# Tuning a nanobody against a plant GST domain protein

The target is a GST C-terminal domain-containing protein from Brassicaceae.

Target sequence: MQWFPALRAAAITKSEDAKAKGMEEVEEGLLRLEEAFVALSKGKPFFGGEDIGLMDICFGSFLVLLKAREKLKGEKLLDESKTPSLCKWADEYLSDDTVKNVVPNVDKIAEFIGELEVKGQS

Starting nanobody: QVQLQESGGGLVQAGGSLRLSCAASAALDSSYWTGWYRQAPGKERAAAAAAHGDLQVFAADSVKGRFTISRDNAKNTVYLQMNSLKPEDTAVYYCAAHNPDEIPVLYWGQGTQVTVSS

Co-folded model of the target and the binder:
Amino acid sequence: MQWFPALRAAAITKSEDAKAKGMEEVEEGLLRLEEAFVALSKGKPFFGGEDIGLMDICFGSFLVLLKAREKLKGEKLLDESKTPSLCKWADEYLSDDTVKNVVPNVDKIAEFIGELEVKGQS
Amino acid sequence: QVQLQESGGGLVQAGGSLRLSCAASAALDSSYWTGWYRQAPGKERAAAAAAHGDLQVFAADSVKGRFTISRDNAKNTVYLQMNSLKPEDTAVYYCAAHNPDEIPVLYWGQGTQVTVSS
Repeated sequence: MQWFPALRAAAITKSEDAKAKGMEEVEEGLLRLEEAFVALSKGKPFFGGEDIGLMDICFGSFLVLLKAREKLKGEKLLDESKTPSLCKWADEYLSDDTVKNVVPNVDKIAEFIGELEVKGQS
Repeated sequence: QVQLQESGGGLVQAGGSLRLSCAASAALDSSYWTGWYRQAPGKERAAAAAAHGDLQVFAADSVKGRFTISRDNAKNTVYLQMNSLKPEDTAVYYCAAHNPDEIPVLYWGQGTQVTVSS
């Protein structure tokens, strides 16, 4: 599963063709993650079941970066029509009390990513 | 495939300290997320602490400030330092690992018992 490295590469590349291929890999990776979540969660809110577990913490950190990119670029990467269970998971994760106060501010992350992209587009 | 084996559990008095070890059968490179879960009697297994590489990124509220996860990459070993132990910390402790660059699977250890007496 390599959607996050593809998303990061697409954010900093100057090539529109490389960017488009990277975003296709992101979409494919998210579809595979959707399938895995359905299988692993077994109808529960999290990858860890009823409570946040290690995989939720892992993918939750990527979720913040994905949400920041959506905000920065006006893109819909986590799309209910394609990955409905991940969308529901994302809402549950971001609103969970154990992570709510430690999750980085998405707006600040979007500003930081935007600055890196400007520097990479020289 | 990574195999994990915990050690260092035992009986300790309240207020005491204990360090758990988790030996991995293969190198845990910087992409690995590692964690410690615990299962108290009659309860579900729950995450207590987690790290990405050398950085601790999660601690459950019940253990925050008392438990610290770390690792020694030369020894392929993950640690859980447990301080100011309470009877409520009595549980079987499990090491876990996940690599997001691989298929979504969570590797587990066999567990080690920690008993905190009052």

Every structure and change in binding described here is predicted, not measured.

## 1. A96P and L106F

Is binding preserved, improved, or reduced following the nanobody mutations A96P and L106F?

Result: Predicted to be greatly reduced.

In the starting CDR3, Leu106 rests against target Leu54 and Met55, while Ala96 grazes Leu54. The variant cannot be placed reliably on the target. Proline may distort the base of the loop, but either mutation could be responsible. The starting design remains the parent.

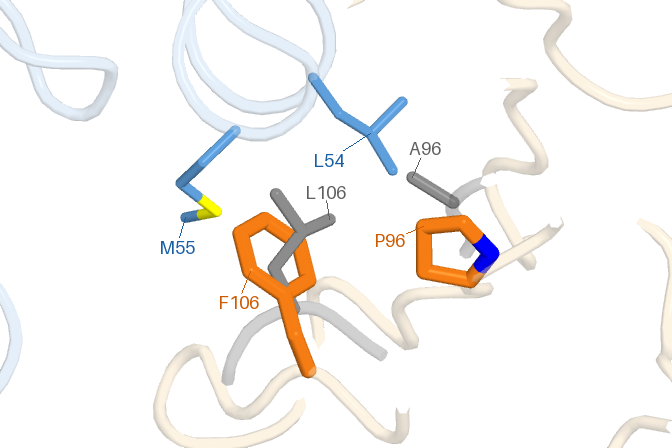
A96P and L106F beside target Leu54 and Met55, with old side chains gray, new ones orange and target residues blue. The close-ups each come from a single predicted structure, whose polar contacts are dashed; the description keeps to bonds found in a majority of the models.

## 2. A97M and L106S

After A97M and L106S in CDR3, how well does the nanobody bind?

Result: Probably less well than the parent.

Met97, like alanine, only brushes target Leu54. Ser106 gives up leucine's packing on target Leu54 and Met55. A small polar residue likely covers this greasy patch poorly, and new contacts elsewhere do not compensate.

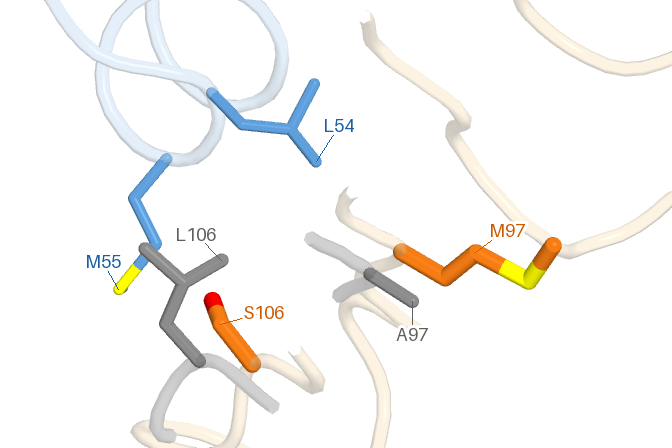
A97M and L106S near target Leu54 and Met55.

## 3. I103L and P104Y

A quick check on I103L and P104Y in CDR3: gain, loss, or wash?

Result: A predicted gain.

Ile103 has no steady partner, whereas Leu103 reaches target Arg32, Leu33, Ala36 and Phe59. Tyr104 keeps proline's contact with target Ala36 and trades Met1 for Leu40. Covering this largely nonpolar helical surface plausibly outweighs the packing lost elsewhere in the loop. Both mutations carry forward.

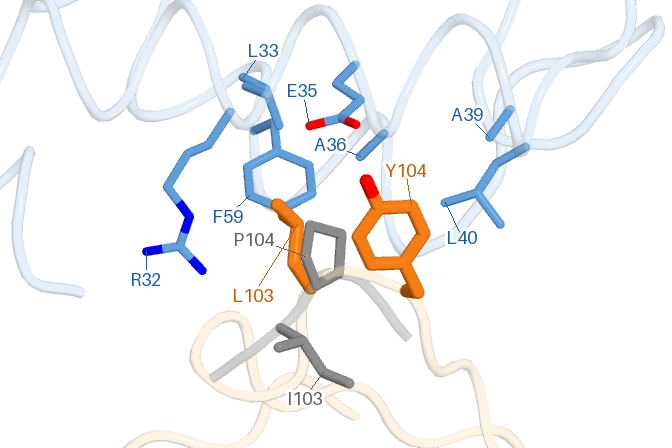
I103L and P104Y with target Arg32, Leu33, Ala36, Leu40 and Phe59.

## 4. H98W and Y104L

Good or bad for binding: H98W and Y104L in CDR3?

Result: Very bad, by prediction.

Trp98 retains histidine's contacts with target Met55 and Cys58 but exchanges Leu54 for Phe59. Binder Leu106 also loses Leu54, while Leu104 keeps tyrosine's partners. The bulky tryptophan may disturb packing around Leu54, though shrinking residue 104 could also contribute.

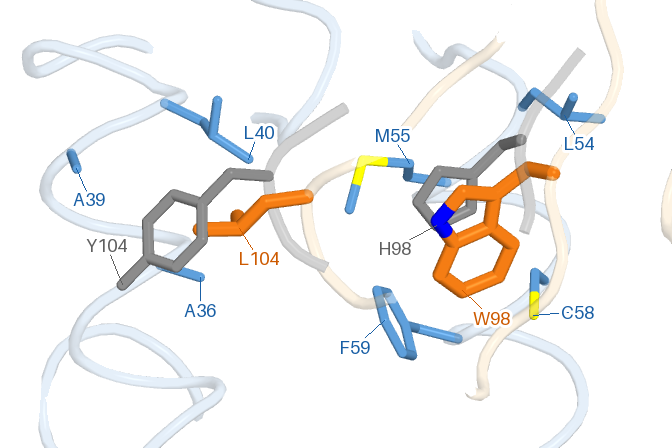
H98W and Y104L with target Ala36, Leu40, Leu54, Met55, Cys58 and Phe59.

## 5. T34I and F58Y

Do T34I in CDR1 and F58Y in CDR2 preserve, improve, or reduce binding?

Result: Binding is predicted to be preserved.

Binder residue 34 skims target Leu54 either way. Tyr58 keeps an aromatic ring against target Ile57 and adds Thr98, with no evident benefit. The parent stays unchanged.

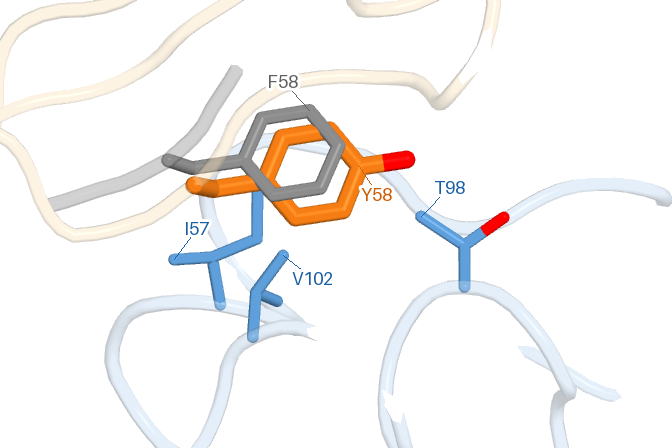
F58Y beside target Ile57, Thr98 and Val102.

## 6. F58L and A97T

How well does the nanobody bind after F58L and A97T?

Result: Probably far less well.

Leu58 still meets target Ile57 and adds Thr98, and Thr97 stays marginal. Binder Val57 replaces Ala50 against Ile57. These contacts do not explain the large drop. Losing the aromatic ring or placing a branched residue at the base of CDR3 might.

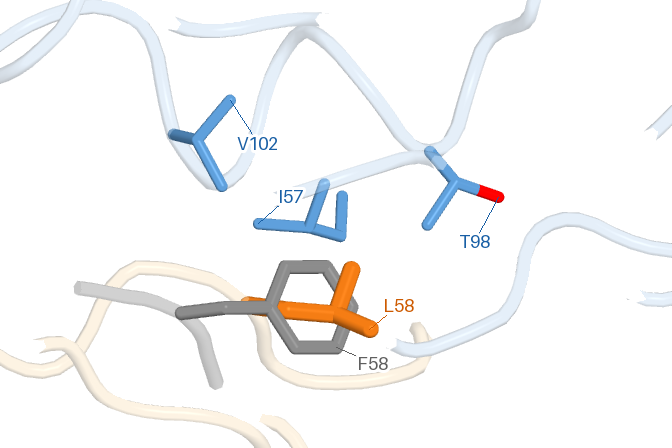
F58L beside target Ile57, Thr98 and Val102.

## 7. D101N and L106Y

Are D101N and L106Y in CDR3 a gain, a loss, or a wash?

Result: A large predicted loss.

Asp101 has no stable contact, and Asn101 merely grazes target Gln2. Tyr106 adds target Met55 to Leu54, but binder His98 loses Leu54 and Cys58. The larger ring may gain its contact at a neighbor's expense.

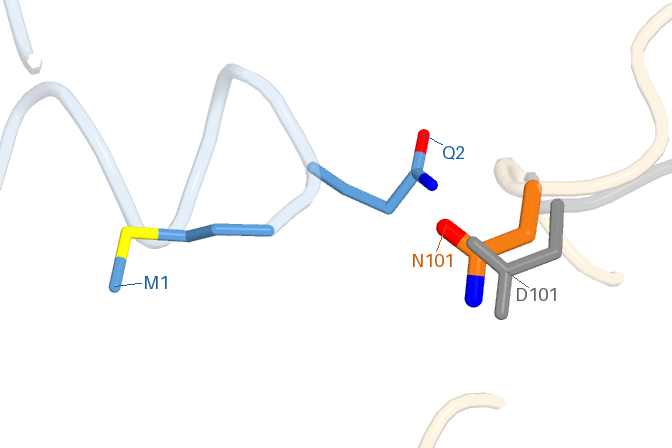
D101N near target Met1 and Gln2.

## 8. W33V and T34M

Are W33V and T34M in CDR1 good or bad for binding?

Result: Predicted to be bad.

Trp33 spans target Leu54, Ile57, Cys58 and Ser61, of which valine keeps only Leu54 and Cys58. Met34 remains peripheral, and binder His98 loses Leu54. Valine is likely too small to replace the broad indole ring.

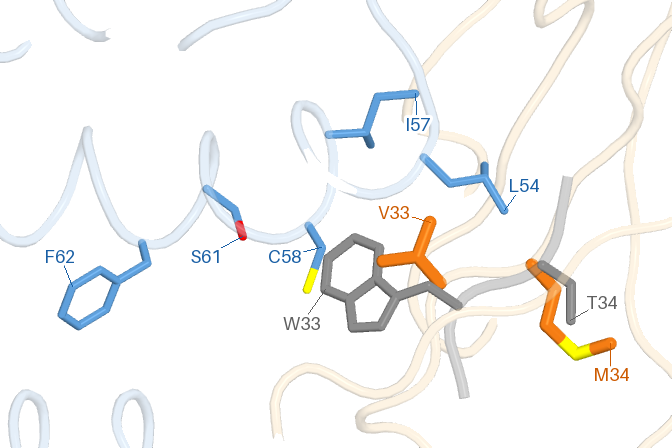
W33V and T34M with target Leu54, Ile57, Cys58 and Ser61.

## 9. W33Y and G35S

Following W33Y and G35S in CDR1, is binding preserved, improved, or reduced?

Result: Sharply reduced, in the prediction.

Tyr33 hydrogen-bonds to target Ser61 but loses Ile57. Ser35 presses on target Leu54, which glycine hardly reaches. The hydrogen bond may not repay the lost nonpolar packing, or serine may crowd Leu54.

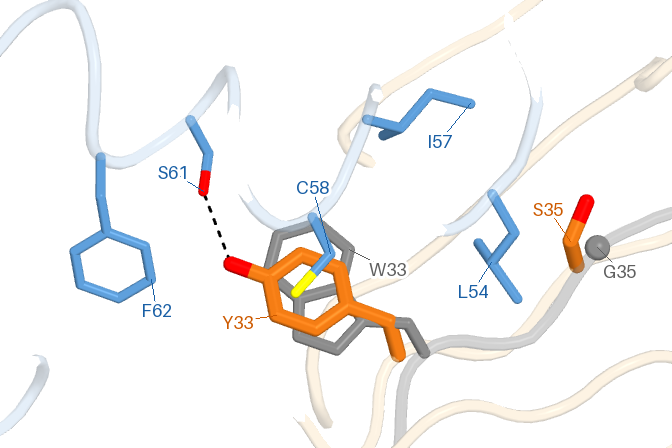
W33Y and G35S with target Leu54, Ile57, Cys58 and Ser61.

## 10. P100V and L106F

With P100V and L106F in CDR3, how well does the nanobody bind?

Result: Probably less well than before.

Val100 keeps proline's partners, target Cys58 and Phe59. Phe106 holds target Leu54 and adds Met55. The contacts offer no clear cause, though removing proline could loosen the loop.

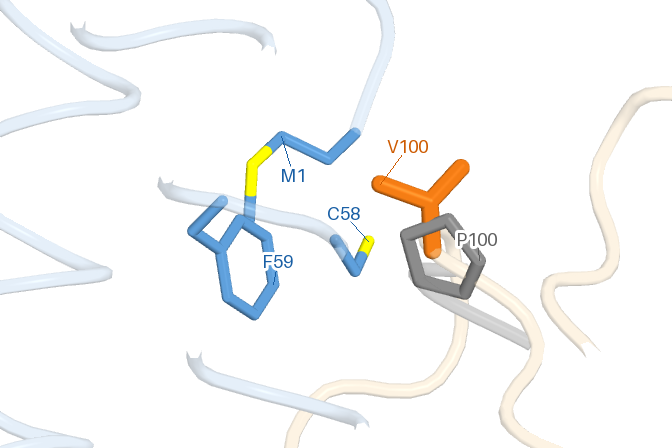
P100V near target Met1, Cys58 and Phe59.

## 11. A50K and A97W

Gain, loss, or wash: A50K in CDR2 with A97W in CDR3?

Result: A heavy predicted loss.

The parent's Ala50 sits against target Ile57, and Ala97 brushes Leu54. No dependable binding arrangement emerges for the variant. Both replacements are much larger than alanine, and either may fail to fit.

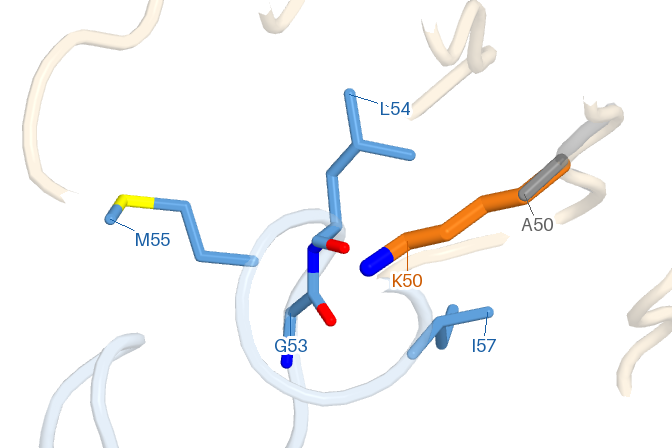
A50K laid onto the parent's pose, near target Gly53, Leu54, Met55 and Ile57.

## 12. T34D and A50K

Is pairing T34D with A50K good or bad for binding?

Result: Expected to be very bad.

Again, the variant's position on the target is uncertain. Binder Thr34 and Ala50 lie near target Leu54 and Ile57 respectively, where burying charges would likely be costly. Lys50 is the shared suspect, but it is never tested alone.

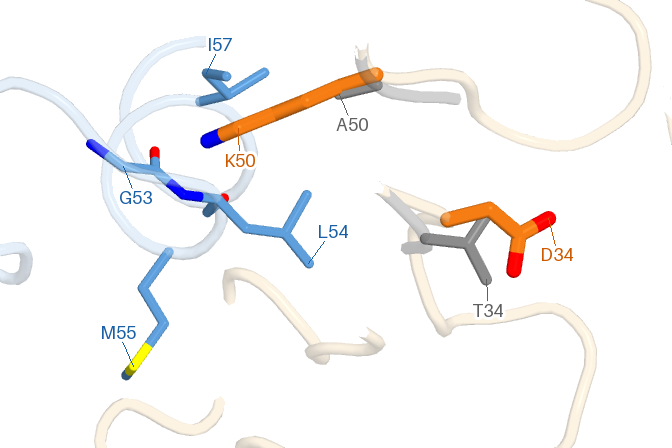
T34D and A50K laid onto the parent's pose, near target Leu54 and Ile57.

## 13. F58W and V105E

Is binding preserved, improved, or reduced by F58W in CDR2 and V105E in CDR3?

Result: Predicted to be improved.

Trp58 keeps target Ile57, extends to Ile52 and Thr98, and hydrogen-bonds to Thr98. Neither valine nor glutamate at 105 makes a lasting contact. The indole, with its wide face and hydrogen-bond donor, is the likelier contributor, although its effect is not isolated. Both mutations join the parent.

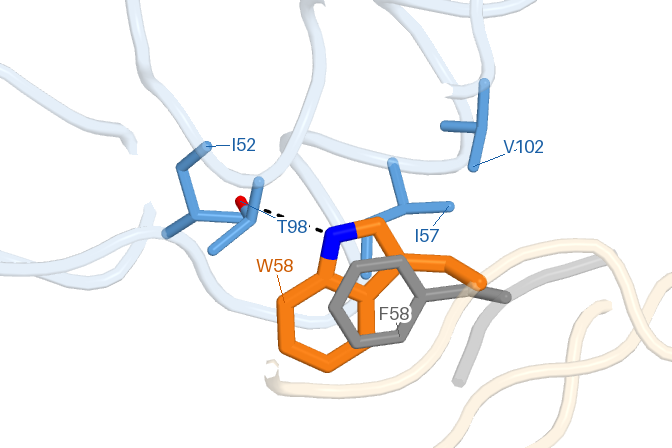
F58W with target Ile52, Ile57, Thr98 and Val102.

## 14. W33M and W58T

After W33M and W58T, how well does the nanobody bind?

Result: Probably far less well.

The parent's tryptophans both meet target Ile57 and together cover much of its surroundings. Without them, no convincing complex is predicted. Flexible methionine and small threonine presumably cannot supply the same flat surfaces.

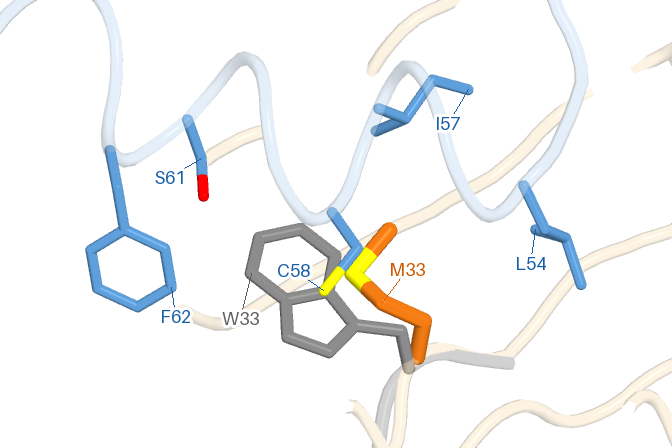
W33M near target Leu54, Ile57, Cys58 and Ser61.

## 15. A97M and L106Y

Do A97M and L106Y amount to a gain, a loss, or a wash?

Result: A predicted loss.

Met97 stays at the fringe of target Leu54. Tyr106 meets target Met55 instead of Leu54, and binder His98 loses target Phe59. As in trial 7, tyrosine here may unsettle nearby packing.

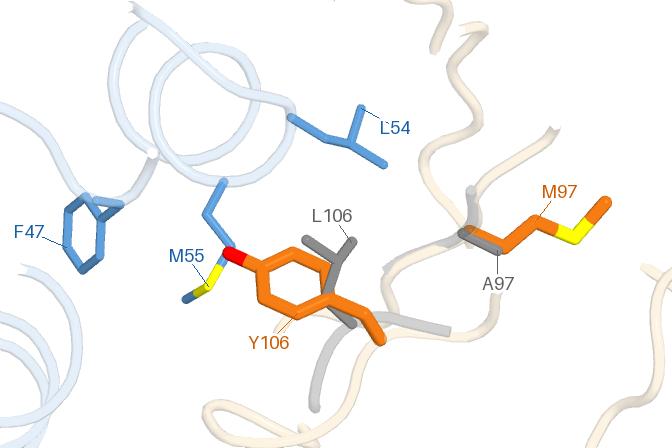
A97M and L106Y with target Phe47, Leu54 and Met55.

## 16. V57A and P100Q

Good or bad for binding: V57A in CDR2 and P100Q in CDR3?

Result: Good, by prediction.

Ala57 brushes target Ile57, as valine does, and also Val102. Gln100 leaves proline's partners, target Phe4, Cys58 and Phe59, for Phe62. Binder His98 and Leu103 lose some packing too, so the contacts do not clearly explain the gain. The loop may simply sit more comfortably. Both mutations are kept.

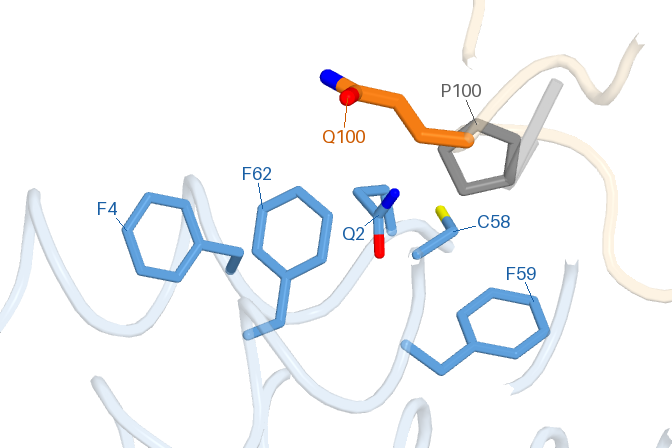
P100Q with target Phe4, Cys58, Phe59 and Phe62.

## What this target wants

The best design carries V57A, F58W, P100Q, I103L, P104Y and V105E. It is predicted to bind far better than the start, through a confidently modelled interface.

Final sequence: QVQLQESGGGLVQAGGSLRLSCAASAALDSSYWTGWYRQAPGKERAAAAAAHGDLQAWAADSVKGRFTISRDNAKNTVYLQMNSLKPEDTAVYYCAAHNQDELYELYWGQGTQVTVSS

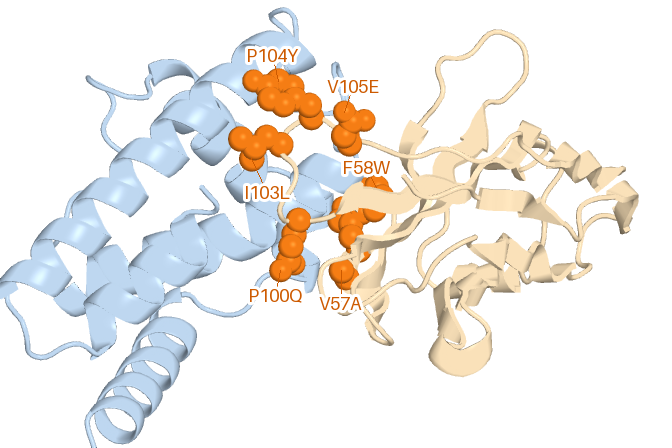
The final complex, with the target pale blue, the binder pale orange and side chains that differ from the start as orange spheres.

The predictions favor broad nonpolar coverage around target Leu54, Ile57 and Cys58. Binder tryptophans at 33 and 58 supply much of it, alongside small Ala50, His98 and Leu106. Hydrogen bonds link Trp58 to target Thr98 and framework Tyr37 to the backbone of target Leu54. In CDR3, aliphatic Leu103 and aromatic Tyr104 cover the target helix from Arg32 to Leu40, while Gln100 meets Phe62.

Because the mutations come in pairs, the warnings are tentative. The predictions disfavor smaller residues at binder position 33, nonaromatic ones at 58, lysine at 50, tryptophan at 98, and serine or aromatic rings at 106.